# Antibody Fv design against a SAM-dependent MTase RsmB/NOP-type domain-containing protein

Target, from unclassified Desulfobacteraceae: MTGPRKAKLVELQKRTILRGYDLLKVKGTMVYATCTYHPLENEAVVDYLLKNREAELLPIETGPAGEPGLTQWQKEHYDRSLQKTVRFYPHRLDSVGFFMARIGKPG

Starting Fv, numbered sequentially along each chain: VH: EVQLVESGGGLVQPGGSLRLSCAASGFTFSIYDMVWVRQAPGKGLEWVAFISYNGRFKYYADTMKGRFTISRDNSKNTLYLQMNSLRAEDTAVYYCTRESLSPRTLGVWGQGTLVTVSS VL: DIQMTQSPSSLSASVGDRVTITCSASSSVAYIYWYQQKPGKSPKPWIYRATKLESGVPSRFSGSGSGTDFTLTISSLQPEDFATYYCQHQFVDTDTFGQGTKVEIK

Here is the predicted structure of the unmutated complex.
């Protein structure tokens, strides 16, 4: 995916995560997940949500295969709570969702 | 009611060691990141250390690295600070504090425990 | 390694005065927080993410700023506002407090 097309995708993902969050009931939870590894589509989008809403990141139960989400990529620094998100590197297994964030709306 | 109660402070000689404890109650301890902050008498607040909710990530202020160790026991709802090689400048009230899930404010503070490092 | 510098270090003011405290970061920061501390007490969260009041904080308080320069303002100082105010930023692997601003009765 080229730079301009990736930027349009990321802007759509940002609008979508905000919309999904806004539809959440108080104390509700949702999952943001993608099938990609690129931080701009994953940690950056979740960080955008955290900056624009009072959303909470909740722990995700994973086996040893899950790695914590990134808090830095290139010159970008993301909210430390992104350590509660999870990355799967499924080279051994065919799986859906290479990145997952469990998001709560506080009551 | 949400509470943090520090203990383990006292008088200790330079070069000595002390272990601080922080008992947490009234909330699900195992999902919150925790922080130690200290305040020398008559001085400002100084961040000491951070530990993630599951203990996987630990961070220290530069002056504490190698001397202090933060840890937690989620089964006992307790946060710890092991302090070694203590110096006079480590004399302070030590606060246990809970980082809110969002925003990441230091939202809950204990009353503090005094550590005095003196000959 | 971001330094947080508060100005002034202390000030004297009368009840009813407008008070402004500044917090400057040595480089751009995404988030800053403000805490109030009275003598002999633990700090209390006061303003989060530069501009938002914690629950129970009176509306005479406000926060503003972005990037490197932030302010806390009290529009009409009350007797219970005499305290020390700290700004704080959070980075991934470090947290930093400003040195504090003591607000005293004139």
């Amino acid at each position: 995916m080229t730079g301009p097309r990736k930027a349009k995708l990321v802007e759509l993902q940002k609008r979508t995560i905000l919309r999904g969050y806004d539809l959440l009931k108080v104390k509700g939870t949702m999952v943001y997940a993608t099938c990609t590894y690129h931080p701009l589509e994953n940690e950056a989008v979740v960080d955008y949500l955290l900056k624009n809403r009072e959303a909470e990141l909740l722990p995700i139960e994973t086996g040893p295969a899950g790695e914590p989400g990134l808090t830095q990529w290139q010159k970008e620094h993301y909210d430390r709570s992104l350590q509660k998100t999870v990355r799967f590197y499924p080279h051994r297994l065919d799986s859906v969702g290479f990145f997952m964030a469990r998001i709560g709306k506080p009551g | 009611e949400v509470q943090l109660v520090e203990s383990g402070g006292g008088l200790v000689q330079p070069g000595g060691s002390l272990r601080l404890s922080c008992a947490a109650s009234g909330f699900t301890f195992s999902i919150y990141d925790m922080v130690w902050v200290r305040q020398a008498p008559g001085k400002g607040l100084e961040w000491v250390a951070f530990i993630s909710y599951n203990g996987r990530f630990k961070y220290y202020a530069d002056t504490m690295k190698g001397r202090f160790t933060i840890s937690r026991d989620n089964s006992k709802n307790t946060l710890y600070l092991q302090m070694n090689s203590l110096r006079a400048e480590d004399t302070a009230v030590y606060y246990c504090t809970r980082e809110s899930l969002s925003p990441r404010t230091l939202g809950v503070w204990g009353q503090g425990t005094l550590v005095t490092v003196s000959s | 390694d971001i330094q947080m510098t508060q100005s002034p270090s202390s000030l004297s003011a009368s009840v009813g005065d407008r008070v402004t405290i500044t917090c400057s970061a040595s480089s751009s920061v995404a988030y800053i927080y403000w805490y109030q501390q009275k003598p002999g007490k633990s700090p209390k969260p006061w303003i989060y993410r530069a501009t938002k009041l914690e629950s129970g904080v009176p509306s005479r308080f406000s926060g503003s700023g972005s990037g490197t320069d932030f302010t806390l303002t009290i529009s009409s100082l009350q007797p219970e506002d005499f305290a020390t105010y700290y700004c704080q930023h959070q980075f991934v692997d470090t947290d930093t407090f400003g040195q504090g601003t003591k607000v005293e009765i004139k």

All structures and binding changes here are computed predictions, and none has been checked by measurement.

## Around target Lys51, Pro68 and Asp79

Light Y31F has a positive predicted binding outlook. Phenylalanine rests against target Lys51 as tyrosine does, so the ring appears sufficient without its hydroxyl. Heavy Ser102 also gains a hydrogen bond to the backbone of target Glu54, though the local contacts do not explain the improvement. This variant becomes the parent sequence.

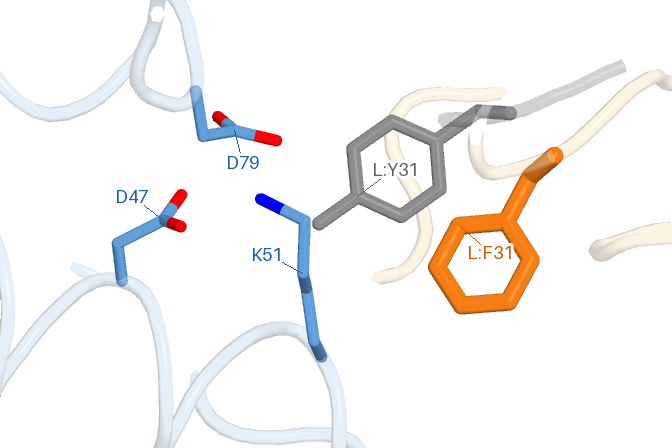
Light Y31F near target Asp47, Lys51 and Asp79, with the old side chain gray, the new one orange and target residues blue. In every panel, a dashed line is a polar contact in that particular model; the discussion ignores those that don't recur across predictions.

Consider heavy R56I + heavy F57T + light R49Y, which is predicted to worsen binding greatly. In the parent sequence, heavy Arg56 and Phe57 cover target Pro68, Phe57 also meets target Gln83, and light Arg49 hydrogen-bonds to the target backbone at Leu50 and Arg53. The variant cannot be placed reliably. Shorter heavy-chain side chains and the loss of arginine's hydrogen-bond donors may both contribute.

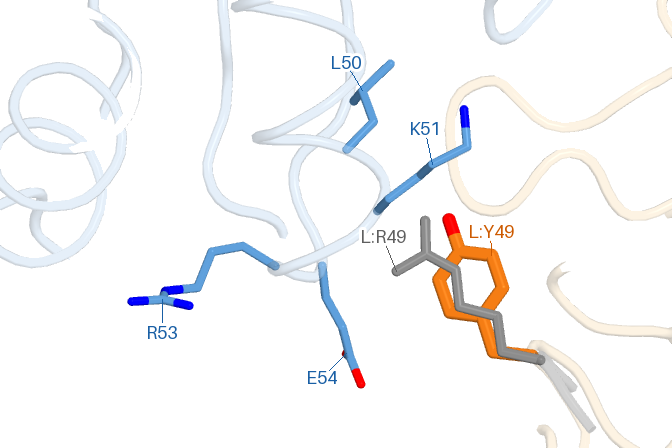
Light R49Y beside target Leu50, Lys51, Arg53 and Glu54.

With heavy S102Y + heavy R104Y + light F91Y, the Fv is expected to bind far less strongly. Before substitution, heavy Ser102 bonds to the backbone of target Glu54 and Ala55, heavy Arg104 pairs with target Asp79, and light Phe91 leans on target His77. No dependable complex emerges, so lost charge pairing and crowding are only possible causes.

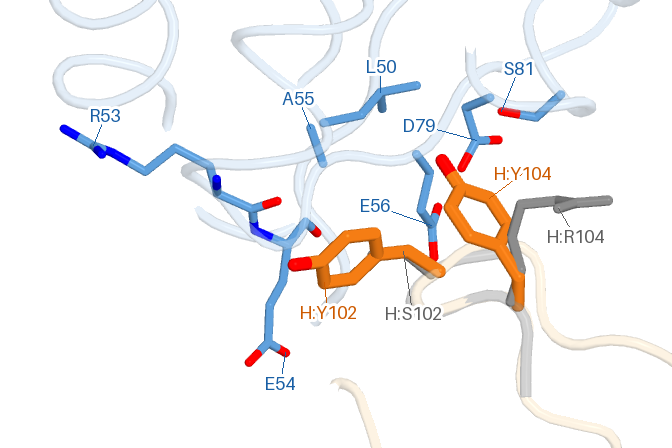
Heavy R104Y + S102Y laid onto the parent pose, near target Glu54, Ala55, Glu56 and Asp79.

For heavy R104D + light Y48G + light D95E, the computed outlook is strongly negative. The substitutions reverse the charge facing target Asp79, remove the ring against target Glu54 and lengthen an acid paired with target Arg80. The new geometry is uncertain, but repulsion from Asp79 and a gap beside Glu54 are plausible. The parent sequence still carries only light Y31F.

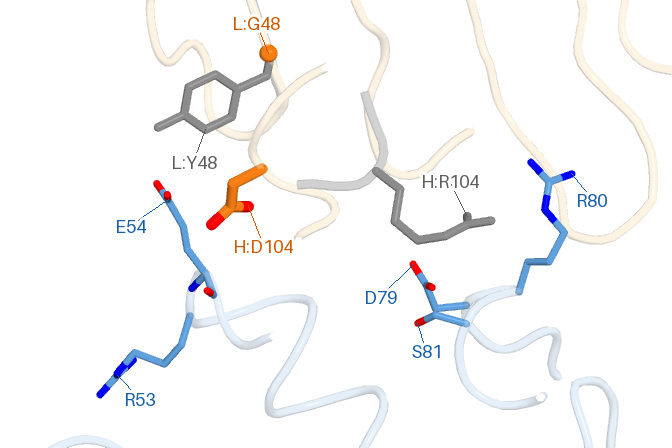
Heavy R104D + light Y48G laid onto the parent pose, near target Glu54, Asp79 and Arg80.

## CDR-H2 and the surroundings of target Arg80

Consider heavy Y53W + heavy P103K + light A30D, which improves modelled binding. Heavy Trp53 keeps the tyrosine's contacts with target Pro59 and Lys84, while its larger ring reaches Glu61 and hydrogen-bonds to Gln83. Light Asp30 adds a salt bridge to target Lys51, which alanine can only touch. Heavy Lys103 grazes target Glu54, where proline has no lasting contact.

Heavy Asp33 replaces heavy Tyr59 as a partner of target Gln83, light Gln90 meets target Arg80, and heavy Ser102 loses its bonds to the target backbone. The wider ring and new charge pair are plausible contributors, though neither is tested alone. All three substitutions carry forward.

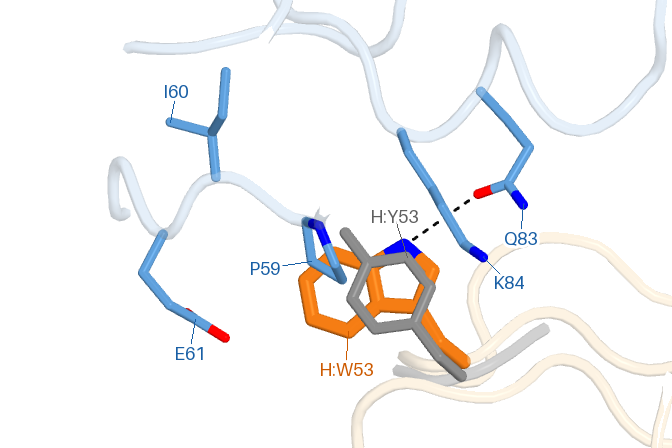
Heavy Y53W among target Pro59, Glu61, Gln83 and Lys84.

If the Fv takes heavy F50P + heavy F57Y + light V92Y, it is predicted to bind much less strongly. Heavy Tyr57 preserves the phenylalanine's contacts, but heavy Pro50 hardly reaches target Arg80, against which Phe50 lies. Light Tyr92 keeps valine's contact with target Thr71 and loses His77. Light Gln90 and Phe91 also release Arg80, suggesting that the site around this arginine is disturbed.

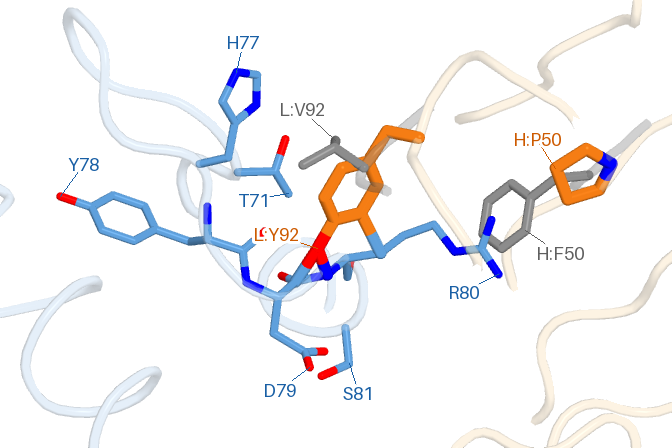
Light V92Y + heavy F50P near target Thr71, His77 and Arg80.

The predicted outlook for light D95W is neutral. The aspartate's salt bridge to target Arg80 gives way to packing by tryptophan, and hydrogen bonding to target Gln83 shifts back to heavy Tyr59. An aromatic face can suit arginine, which may offset the lost charge. The parent sequence keeps light Asp95.

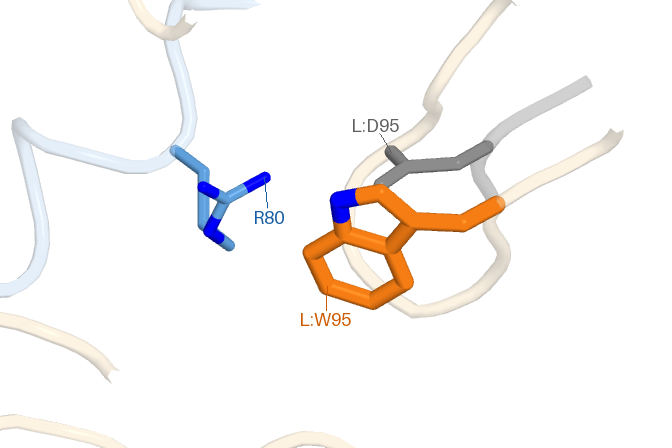
Light D95W beside target Arg80.

Consider heavy L101F + light Y48M, which sharply worsens computed binding. Heavy Phe101 retains leucine's contact with target Glu56 and adds Leu58. Light Met48, however, only brushes target Glu54, where tyrosine supplies both packing and a hydrogen bond. Heavy Asp33 and Trp53 also lose their bonds to target Gln83. The added hydrophobic contact apparently fails to compensate.

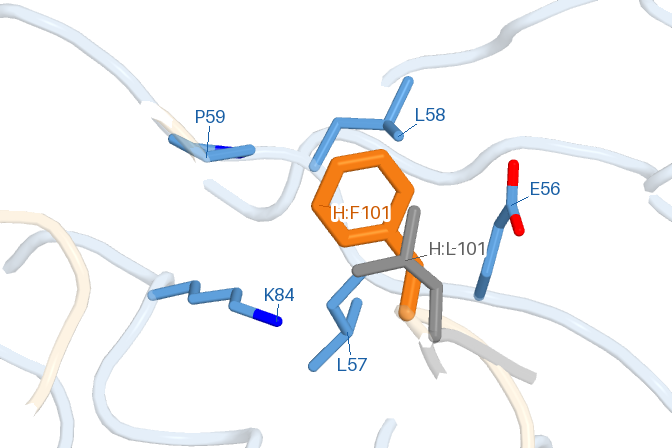
Heavy L101F near target Glu56, Leu58 and Lys84.

## The CDR3 loops and their neighbours

With heavy S102A + R104K, the Fv is expected to bind more strongly. Heavy Ala102 sits against target Glu54 like the serine, whose hydrogen bonds to the target are already gone. Heavy Lys104 keeps the salt bridge to target Asp79 without arginine's packing. No new contact explains the gain, although shedding an unused hydroxyl could help. Both substitutions enter the parent sequence.

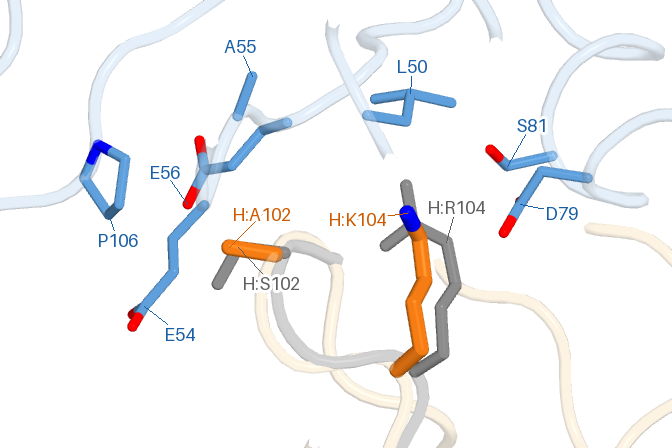
Heavy R104K + S102A near target Glu54, Asp79, Ser81 and Pro106.

Heavy K104F has a strongly negative predicted outlook. Phenylalanine cannot replace the salt bridge to target Asp79, and the variant has no trustworthy bound arrangement. As a lone substitution, it gives the clearest evidence that this position needs positive charge, in line with the earlier tyrosine and aspartate variants.

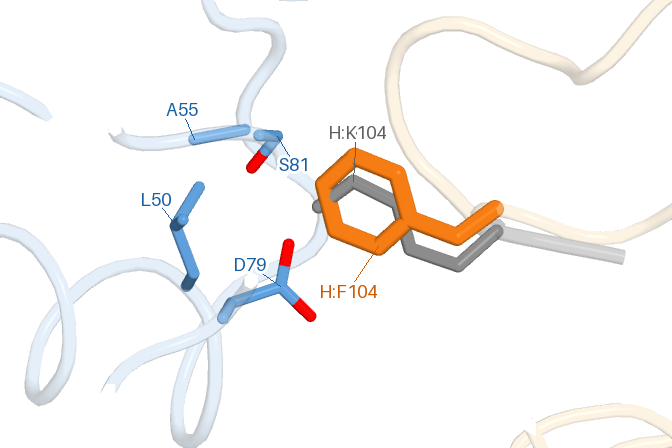
Heavy K104F near target Leu50, Ala55, Asp79 and Ser81.

Consider light T94S, which leaves modelled binding about the same. Both small hydroxyl side chains only skim target Arg80, so threonine's methyl group seems to matter little. Light Gln90 loses its contact with that arginine at no evident cost. The substitution is not kept.

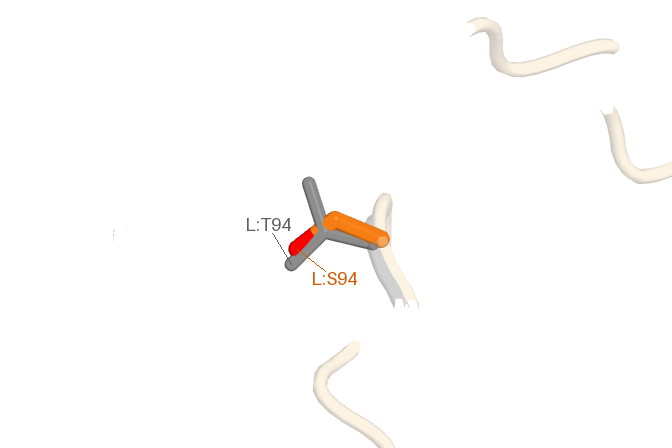
Light T94S, with no target residue close enough to be drawn.

If the Fv takes heavy T105G + light A50N + light F91G, it is predicted to bind more strongly. Neither heavy position 105 nor light position 50 steadily touches the target, before or after. Light Gly91 gives up the ring contact with target His77 but keeps its backbone hydrogen bond to Arg80, while light Arg49 loses its bond to target Arg53. These contacts do not account for the gain; altered loop geometry is one possibility. This variant is the new parent sequence.

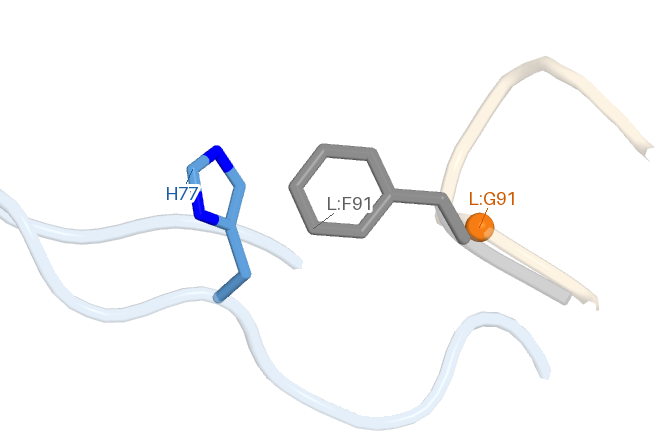
Light F91G beside target His77.

For heavy F57R + E99Y + L101Y, the computed outlook is strongly negative. Heavy Arg57 bonds to target Gln83 but loses Pro68, as does heavy Arg56. Heavy Tyr99 exchanges a salt bridge with target Arg80 for a hydrogen bond and packing. Heavy Tyr101 lies against target Arg80 and Ser81, now holding Glu56 through its backbone. The binder seems to shift, with new contacts that do not repay those lost.

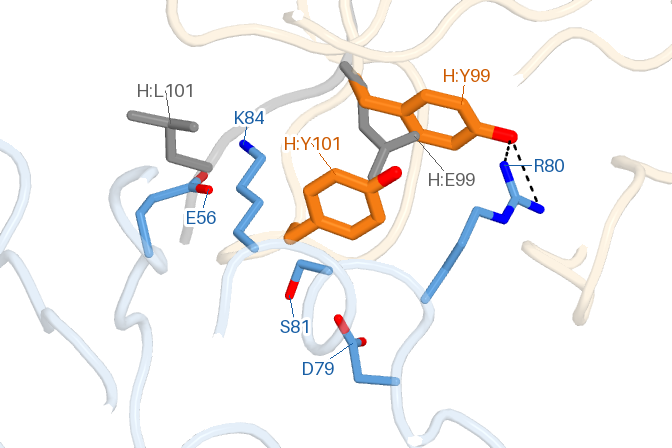
Heavy L101Y + E99Y near target Glu56, Arg80 and Ser81, with the old binder laid onto the new pose.

Consider heavy I31Y + heavy E99P + light G91R, which is expected to leave binding roughly unchanged. Heavy Tyr31 keeps isoleucine's contacts and adds target Leu58, and light Arg91 regains target His77. Heavy Pro99 loses the salt bridge to target Arg80. Gains and losses may cancel, or that bridge may be dispensable. The parent sequence stays as it is.

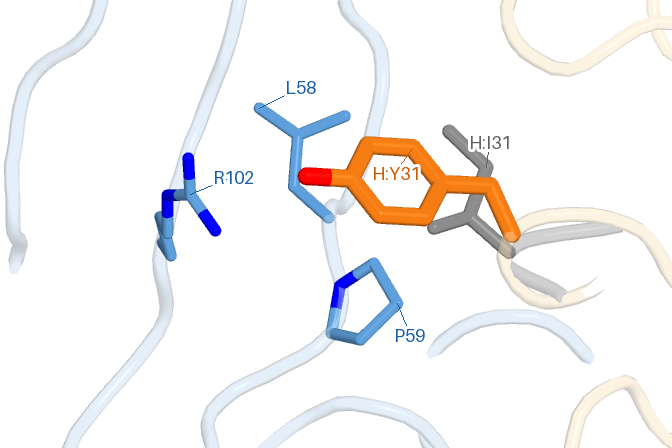
Heavy I31Y near target Leu58, Pro59 and Arg102.

## Light-chain contacts at target Lys51, Glu54 and Arg80

With light D30E + F31L, the Fv is predicted to bind less strongly. Light Glu30 preserves the aspartate's salt bridge and packing with target Lys51, whereas light Leu31 loses the phenylalanine's contact there. The missing ring is the likelier cause, though the substitutions are not tested separately.

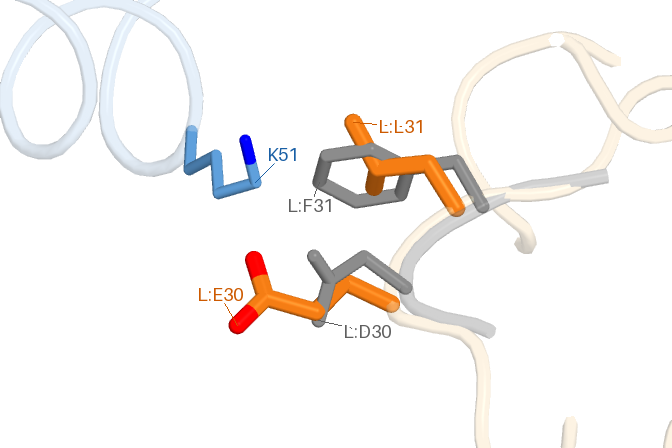
Light D30E + F31L beside target Lys51.

Heavy V35L + light G91S has a neutral modelled outlook and is not carried forward. Heavy position 35 stays at the fringe of target Arg80, and light Ser91 makes the same backbone hydrogen bond to that arginine as glycine. A bond made by the main chain may explain the tolerance for different side chains here.

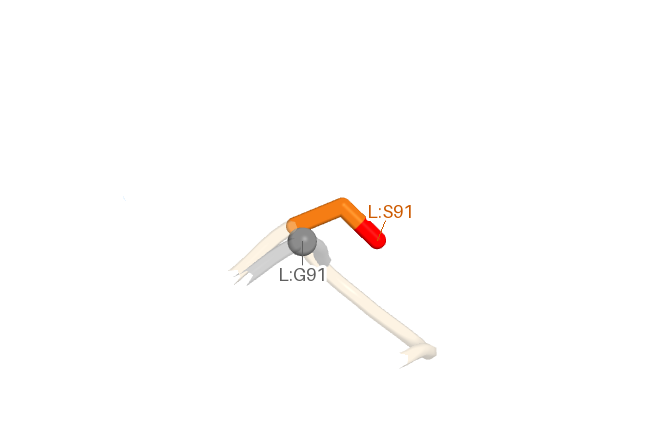
Light G91S, with no target residue near enough to appear.

Consider heavy V35T + light Y48L + light K52Y, which worsens predicted binding. Target Glu54 loses both the hydrogen-bonding ring of light Tyr48 and the salt bridge from light Lys52: leucine makes no stable contact, and the new tyrosine scarcely reaches it. Heavy Thr35 loses a marginal contact with target Arg80. A new salt bridge between heavy Asp33 and target Lys84, among other rearrangements, apparently cannot make up for uncovering Glu54.

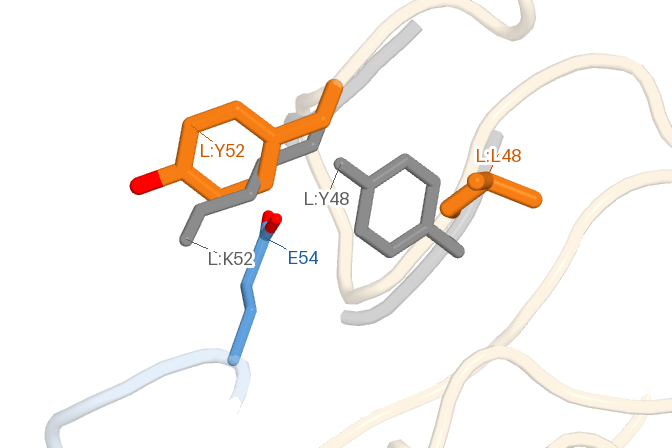
Light Y48L + K52Y beside target Glu54.

If the Fv takes heavy F50I + light Y48I + light R49K, it is expected to bind far less strongly. The substitutions remove the rings against target Arg80 and Glu54 and shorten the side chain that bonds to the backbone of target Leu50. No reliable complex is obtained, so the cost cannot be divided among them.

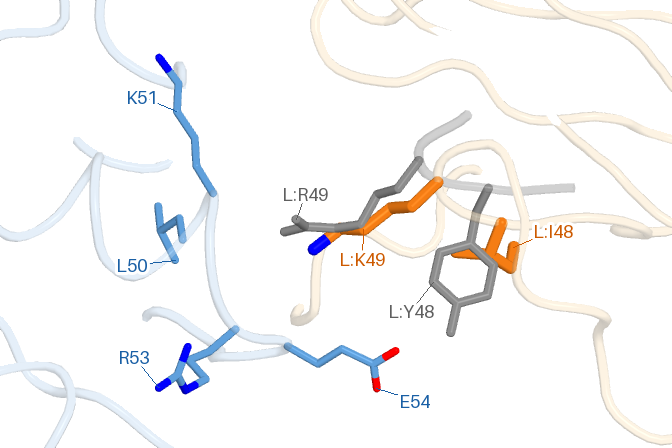
Light R49K + Y48I near target Leu50, Lys51, Arg53 and Glu54.

## The whole interface

The best design carries heavy Y53W + S102A + P103K + R104K + T105G and light A30D + Y31F + A50N + F91G. Its predicted binding is far better than that of the starting Fv, and its interface is modelled with confidence.

Final sequence: VH: EVQLVESGGGLVQPGGSLRLSCAASGFTFSIYDMVWVRQAPGKGLEWVAFISWNGRFKYYADTMKGRFTISRDNSKNTLYLQMNSLRAEDTAVYYCTRESLAKKGLGVWGQGTLVTVSS VL: DIQMTQSPSSLSASVGDRVTITCSASSSVDFIYWYQQKPGKSPKPWIYRNTKLESGVPSRFSGSGSGTDFTLTISSLQPEDFATYYCQHQGVDTDTFGQGTKVEIK

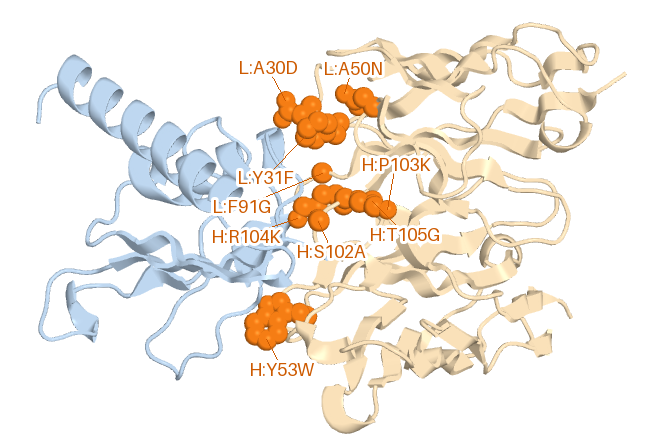
The final complex, with the target pale blue, the binder pale orange and side chains that differ from the start as orange spheres.

The predictions favor complementary charges supported by aromatic rings. The clearest preference is for a positive side chain at heavy 104, facing target Asp79. Target Lys51 suits an acid at light 30 beside phenylalanine at light 31, while target Glu54 suits light Tyr48 and Lys52. Heavy Trp53 and Phe57 cover the surface around target Pro59, Pro68 and Gln83, and light Arg49 reaches the target backbone at Leu50.

Around target Arg80, the favored arrangement includes heavy Phe50 and a backbone hydrogen bond from light 91, where a small residue is enough. Heavy Glu99 and light Asp95 supply salt bridges, although each is replaced in a variant with little predicted change.

The predictions argue against an aromatic or acidic residue at heavy 104. They also discourage removing the rings at light 31, light 48, heavy 50 and heavy 57, or replacing light Arg49, though this evidence comes from combined substitutions. Extra bulk is no reliable route to stronger predicted binding, especially when the variant gives up contacts with target Glu54 or Pro68.